Mutations in a minibinder against a Bacillales tyrosine recombinase domain

Target, a Tyr recombinase domain-containing protein: MRIPKAMSEEDIEALREACVSPLEHALVEVLYTTGCRIGEIHGLNRNSIDWEGRSIIVRGKGDKEREVYFTIKCAIWLKRYLRSRKDTDVALFVTERAPRRMGIPQMRYVIKRISRRADIEVNVYPHKLRHSYATHLLNNDTPLEVIQSFLGHARMDTTRIYAQLSGDRRRELYRKHF

Starting minibinder, 64 residues: EDEMYELDDEDREAMAALGIDPDEFVASLRRSAASGGGNSAYLEDVWDALDDQLDAQFLRELLA

Folding the sequences together gives this model.
Amino acid sequence: MRIPKAMSEEDIEALREACVSPLEHALVEVLYTTGCRIGEIHGLNRNSIDWEGRSIIVRGKGDKEREVYFTIKCAIWLKRYLRSRKDTDVALFVTERAPRRMGIPQMRYVIKRISRRADIEVNVYPHKLRHSYATHLLNNDTPLEVIQSFLGHARMDTTRIYAQLSGDRRRELYRKHF
Amino acid sequence: EDEMYELDDEDREAMAALGIDPDEFVASLRRSAASGGGNSAYLEDVWDALDDQLDAQFLRELLA
């Protein structure tokens, strides 16, 4: 099959159940519930998280920032992960053996490791989680323009709706549809 | 570990569509890691281009 499939809800739950550490849980939840690119997650620090709003400011292509949101479950695992940390490094995710920022190849490896344990049919990699995020929002009747705003991808010169959405409205739409 | 640098079939296909040799890209990743350097501007540009290609392919398929 040449066309990648999004993960089903059953596949997502299997992946979640296959996590064995707070790190693994937090990484899966952040990728799936924010829809971010792996490179955007790589750059996050502990202080990037707005706990009250359940949001993160990510820096995308061209150093453009956007606010993305995450679920209560993601917040729980992020807190558990950060509480399990014995170091003071500023990076949100650190390597498993030493307290330094986890690199993109290692993050991809952690996801692959979880996927192998889950024994699910589809190949799981960080972009698959982002695609599954987008599919979930679409299946819950989220307008495409809003999804593209969350993905930070589209340059829709004709889309005035994106320019008019406030942070509060974007958060409301996420919580309604995710 | 060597598995950290493995690329999935979808990654390889997207890189080929961009004219990027996946094996040379992996070699560049390994050289960067061995020197203790972070991502170079080149590596960051390739990661970004790959993400963009995969997004475009996915959105086209999602809307079909």

The site on the target combines basic residues (R37, K61, R108, K112, R116, R130), histidines and tyrosines (Y109, Y125, H127, H131, H153) and nonpolar side chains (I104, P105, A134, L138, L144). The binder meets it with an N-terminal loop and helices 1 and 3. All structures and effects on binding described here are calculated, not measured. Each design is made from, and compared with, the best so far, called the template.

Design 1, E10→L/D51→N/D55→E, is predicted to destabilize the complex severely. In the template, E10 lies against target Y125, D51 against target R37 and H127, and D55 forms salt bridges with target R37 and R130. The variant cannot be placed reliably. Removing acids and lengthening D55 may spoil the match to this basic surface, but the effects cannot be separated.

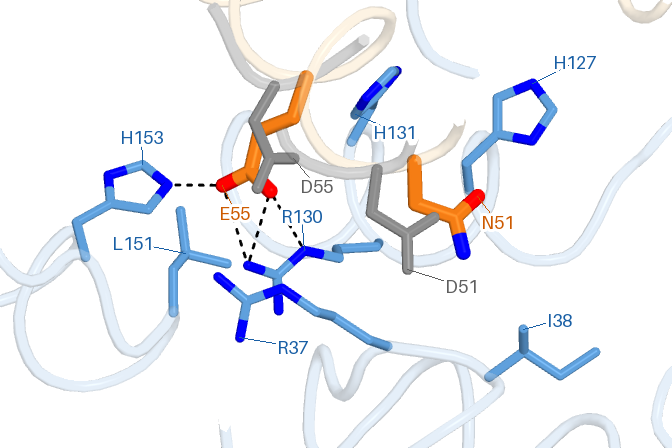
D55→E and D51→N near target R37, H127, R130 and H153, with old side chains gray, new ones orange and target residues blue. Throughout, dashed lines are the polar contacts of just the one model drawn; a bond that most other predictions lack is treated as absent in the text.

Design 2, L59→R/L63→Q, comes out behind in the prediction. These helix 3 leucines rest on target H153 and L144, respectively, and the variant's position is uncertain. The loss of nonpolar surface, or a positive charge brought to a basic target, could be responsible.

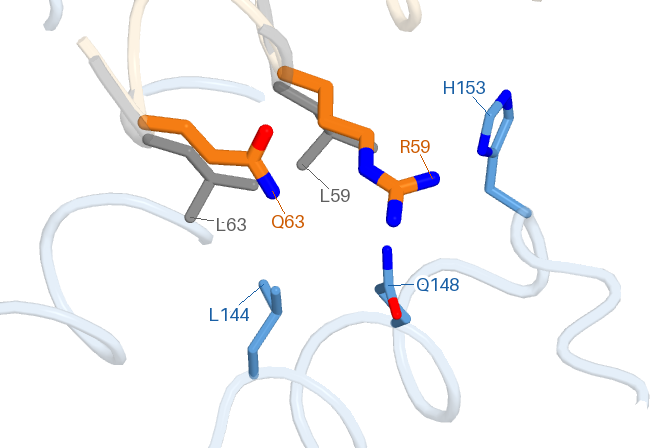
L59→R/L63→Q laid onto the template's pose, with target L144, Q148 and H153.

In design 3, E61→D is predicted to be neutral. E61 in helix 3 leans on target I3, whereas the shorter aspartate only grazes target I3 and P4. This contact appears to contribute little, and the template is unchanged.

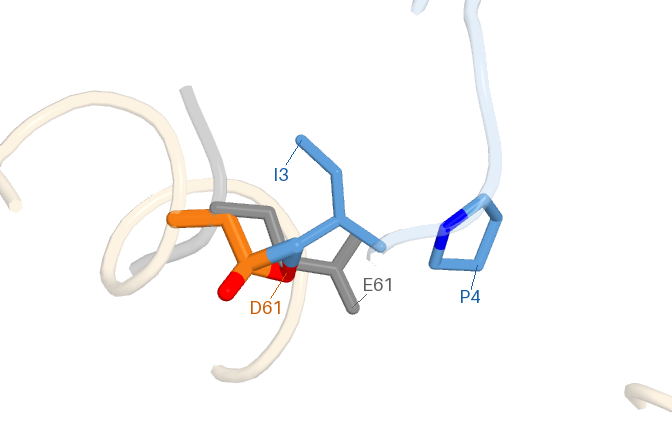
E61→D beside target I3 and P4.

Design 4, E3→D/D52→N/L54→V, is expected to be a weaker binder. Loop residue E3 originally pairs with target R116 and touches target Y109, while in helix 3 D52 pairs with target R37 and K61, and L54 contacts target H127. No dependable binding mode emerges for the variant. Shorter reach at 3 and 54 and lost charge at 52 are all plausible causes.

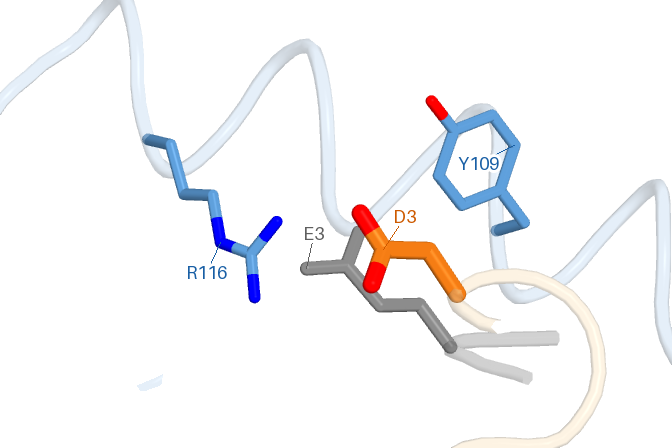
E3→D with target Y109 and R116.

Design 5, D11→E/G38→E, is expected to enhance affinity greatly. In helix 1, E11 keeps the aspartate's salt bridge to target R108 and also reaches target Y125. Binder E6 and D55 gain backbone hydrogen bonds with target R108 and H127, respectively, and binder E10 meets target P4. Loop position 38 makes no lasting contact before or after. The longer acid at 11 is thus the more evident explanation, though it is not tested alone. This design becomes the template.

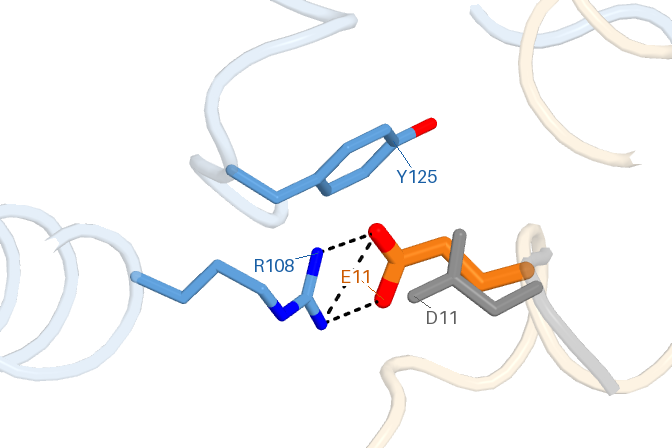
D11→E with target R108 and Y125.

Design 6, E11→Q, falls far behind in the prediction. Glutamine still lies against target Y125 but cannot form the salt bridge with target R108. The binder shifts and its D51 pairs with that arginine instead, while binder M4, E6 and D8 lose contacts with target P105, R108 and K112, respectively. Since glutamine and glutamate are similar in size, the charge probably anchors this region.

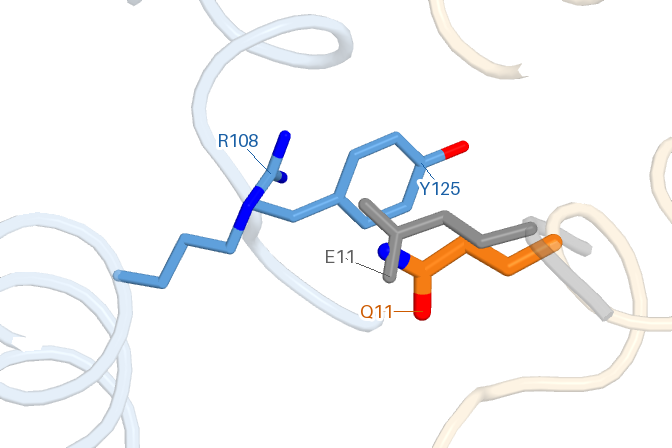
E11→Q with target R108 and Y125.

In design 7, L43→Q is predicted to stabilize the complex. Neither side chain at this helix 3 position engages the target steadily, so contacts do not explain the gain. A polar residue may simply suit the binder's own surface better. The mutation is carried forward.

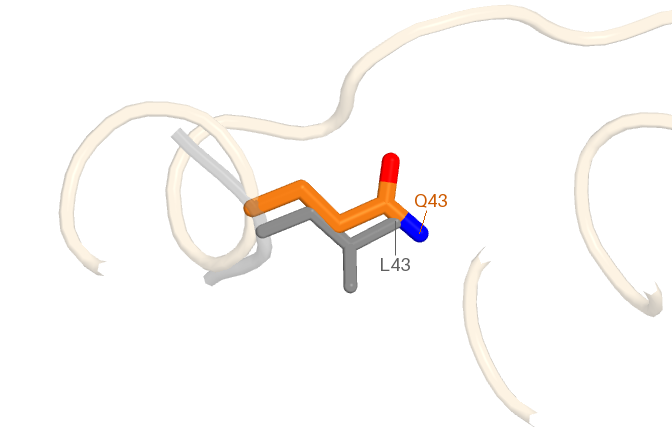
L43→Q, with no target residue close enough to be drawn.

Design 8, A33→G/N39→S/E44→L, comes out ahead in the prediction. L44 in helix 3 settles against target H42, where the glutamate made no stable contact. Loop residue 39 gives up faint contacts with target H42, I104 and P105, and position 33 in helix 2 remains out of contact. The binder repositions: its L29 meets target P105, E6 replaces D8 as the partner of target K112, D55 hydrogen-bonds to target H131, and E10 leaves target P4 and Y125. Added nonpolar packing may account for the gain, but no mutation can be credited individually. All three enter the template.

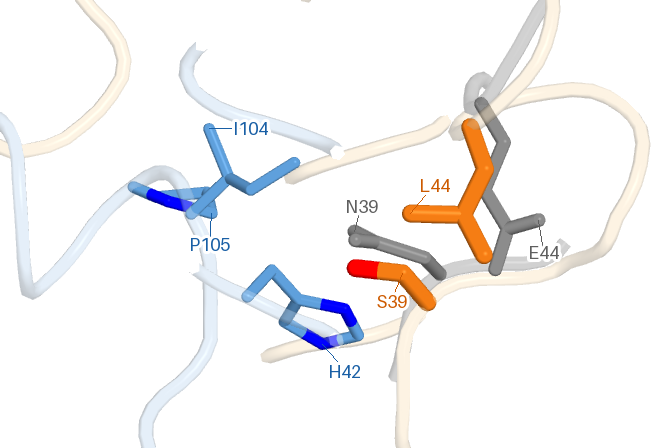
N39→S and E44→L near target H42, I104 and P105.

In design 9, D55→K is predicted to be strongly deleterious. The aspartate, in helix 3, forms a salt bridge with target R130 and hydrogen bonds with target H131 and H153. With lysine, the model finds no trustworthy arrangement. A long, positive side chain probably both breaks this network and repels the arginine.

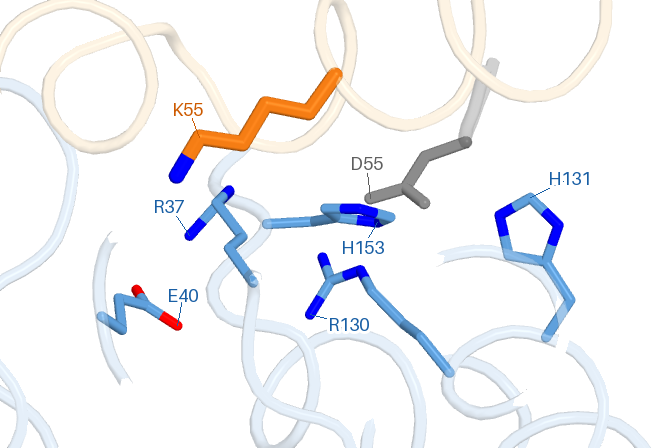
D55→K laid onto the template's pose, with target R37, R130, H131 and H153.

Design 10, E11→Q/L59→Y/L63→V, is expected to reduce affinity. Q11 keeps its contacts with target Y125 and H127 but loses the salt bridge to target R108, and V63 no longer reaches target L144. Y59 fits against target L144, Q148, H153 and M156, where leucine had only marginal contact. Any benefit from the ring seems outweighed, most likely by the charge loss already seen in design 6.

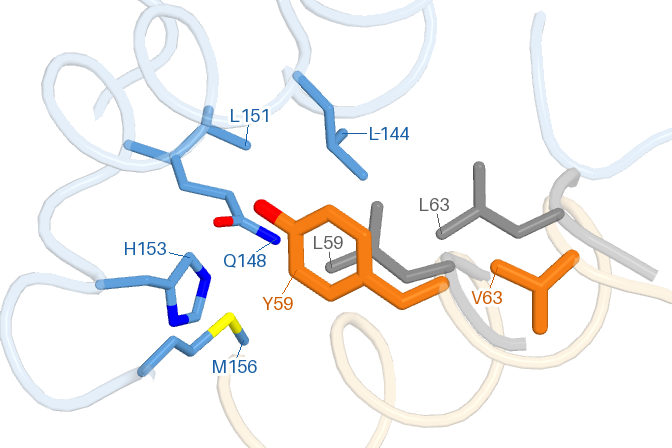
L59→Y and L63→V among target L144, Q148, H153 and M156.

Design 11, Y5→F, is level with the template in the prediction and is not kept. Either ring at this loop position rests on target P105, so the hydroxyl appears dispensable. Binder E11 loses its contact with target Y125 at no evident cost.

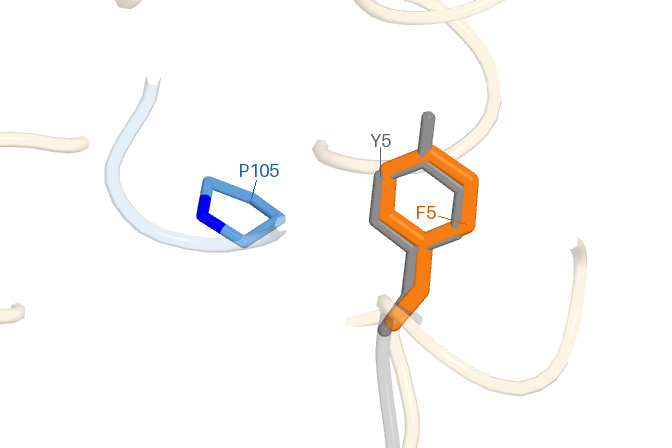
Y5→F against target P105.

Design 12, Y5→L/E11→D/L54→Y, is predicted to destabilize the complex. L5 and Y54 preserve the contacts with target P105 and H127. D11 still pairs with target R108 but no longer touches target Y125 or H127. Binder M4 leaves target P105, and binder E6 loses its bonds to target R108 and K112, although new hydrogen bonds form elsewhere, including backbone ones to target R101 and G103. The result fits a preference for the longer acid at 11 without proving it.

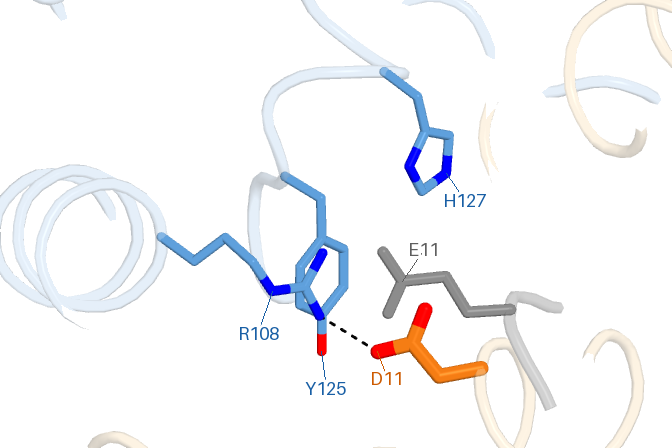
E11→D with target R108, Y125 and H127.

For design 13, Y5→F/A16→R, affinity is expected to stay about the same. F5 again sits on target P105, and position 16 in helix 1 has no persistent partner as alanine or arginine. A positive charge seems tolerable away from the interface. Neither mutation is retained.

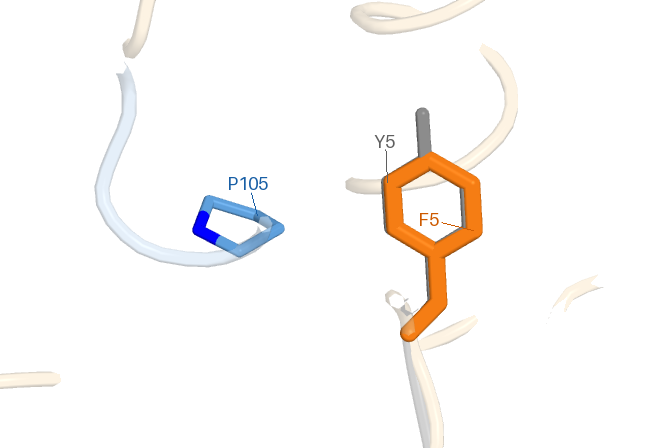
Y5→F with target P105.

Design 14, Y5→F/D52→E, is expected to be a weaker binder. F5 keeps its contact with target P105, but E52 only brushes target R37 and K61, with which the aspartate formed salt bridges. Binder D55 loses its hydrogen bond to target H131, while binder E10 and D51 gain contacts with target K128 and H127, respectively. Because Y5→F alone is predicted to be neutral, D52→E is the likely cause: the longer acid seems to be placed poorly between the basic side chains.

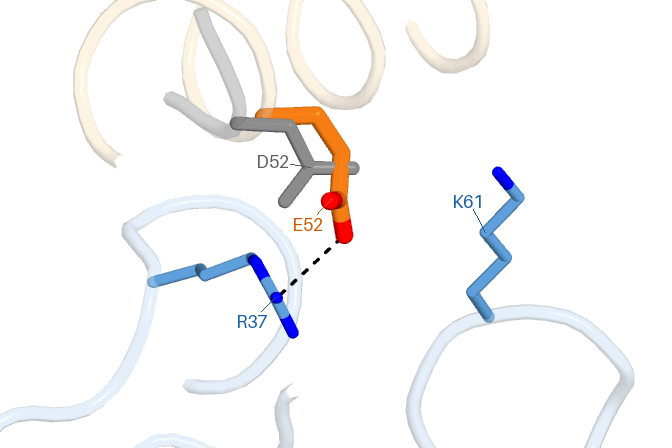
D52→E with target R37 and K61.

Design 15, E3→Q/D8→W/L63→D, is predicted to be neutral. Q3 holds target R116 by a hydrogen bond instead of a salt bridge and leaves target Y109 and K112, and D63 scarcely reaches target L144. In the loop, W8 extends the aspartate's contact with target Y125 to target K112 and N123. The binder moves, bringing its E10 to target P4 and N123 and breaking the bond from its D55 to target H131. Gains and losses may cancel, and the template stands.

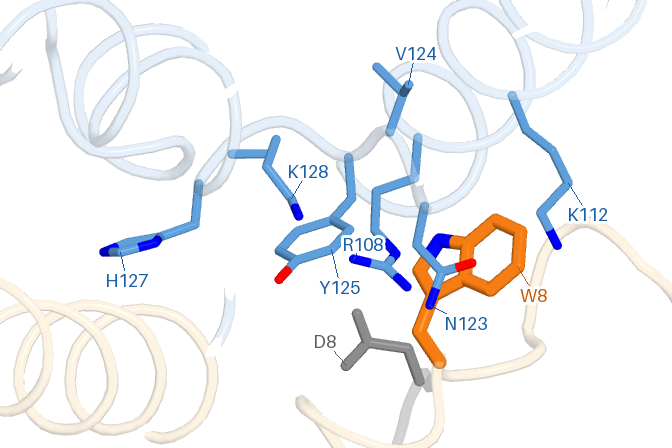
D8→W near target R108, K112, N123 and Y125.

Design 16, Y5→F/D8→S/W47→F, also leaves the predicted stability essentially unchanged and is not adopted. F5 and S8 retain the contacts with target P105 and Y125. In helix 3, F47 lies against target I104 and R108 as tryptophan did, and adds target I38. As the binder shifts, its G36 and G37 form backbone hydrogen bonds with target G103, while its L29 and D55 lose target P105 and H131. A smaller aromatic ring appears adequate at 47 in this combination.

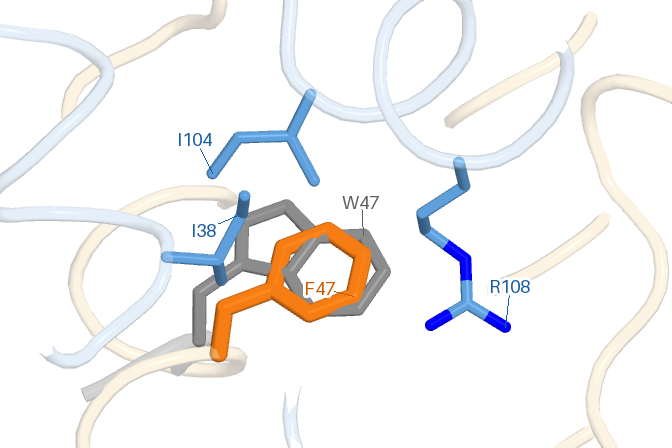
W47→F with target I38, I104 and R108.

Design 17, D51→E/L54→Q, is predicted to be deleterious. E51 keeps the contact with target R37 and the hydrogen bond to the backbone of target I38, and adds a contact with target H127. Q54 stays against that histidine and now hydrogen-bonds to it. The contacts do not explain the decline, although burying larger or more polar groups here may carry a cost.

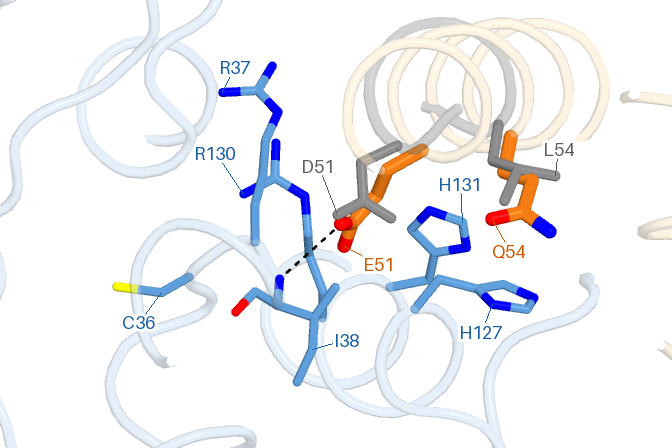
D51→E/L54→Q with target R37, I38 and H127.

In design 18, L62→V is predicted to be neutral. The leucine, late in helix 3, packs against target L138, which valine only skims. Close packing here appears to matter little, and the mutation is not kept.

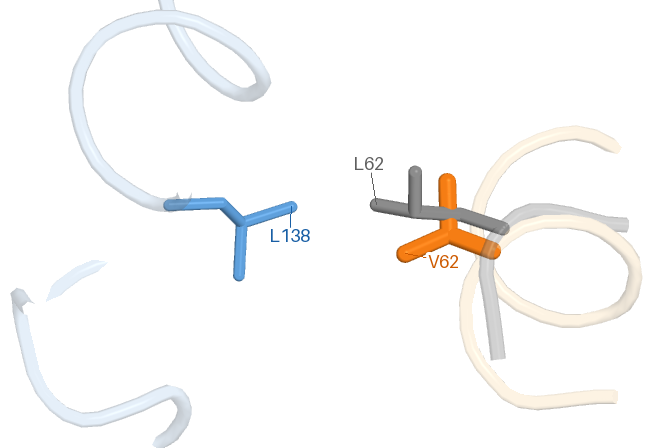
L62→V beside target L138.

The best design overall is design 8, which carries D11→E/A33→G/G38→E/N39→S/L43→Q/E44→L. Its interface is modelled with confidence, and it is expected to be a much stronger binder than the starting design.

Final sequence: EDEMYELDDEEREAMAALGIDPDEFVASLRRSGASGGESSAYQLDVWDALDDQLDAQFLRELLA

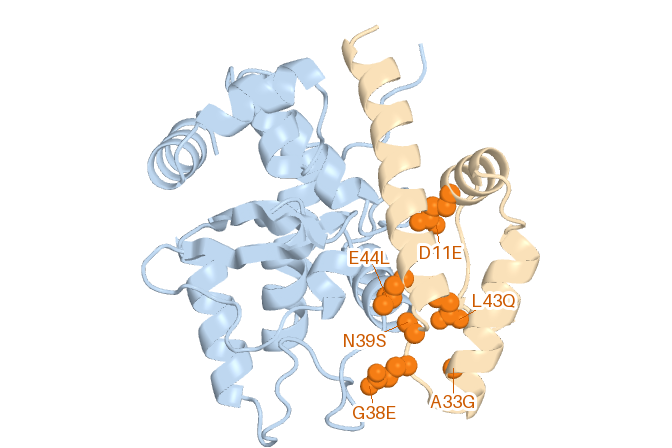
The final complex, with the target pale blue, the binder pale orange and side chains that differ from the start shown as orange spheres.

The predictions favor a binder that places acids precisely against this target's basic residues. The clearest cases are glutamate at binder position 11, facing target R108, and aspartate at 55, facing target R130, H131 and H153. Aspartate is also preferred at 52, between target R37 and K61. Removing the charge at 11, reversing it at 55 and lengthening the side chain at 52 are the changes to avoid. Binder D51 and L54 are best retained, since every design altering them is predicted to be weaker, though neither is changed alone.

Around these acids, the favored design has nonpolar contacts: binder M4, L29 and an aromatic ring at 5 on target P105, L44 on target H42, an aromatic ring at 47 on target I104 and R108, and F58, never varied, on target H131 and A134. Away from the target, glutamine is favored over leucine at binder position 43. Binder positions 8, 61 and 62 appear more forgiving, and extra contacts alone do not guarantee higher predicted affinity.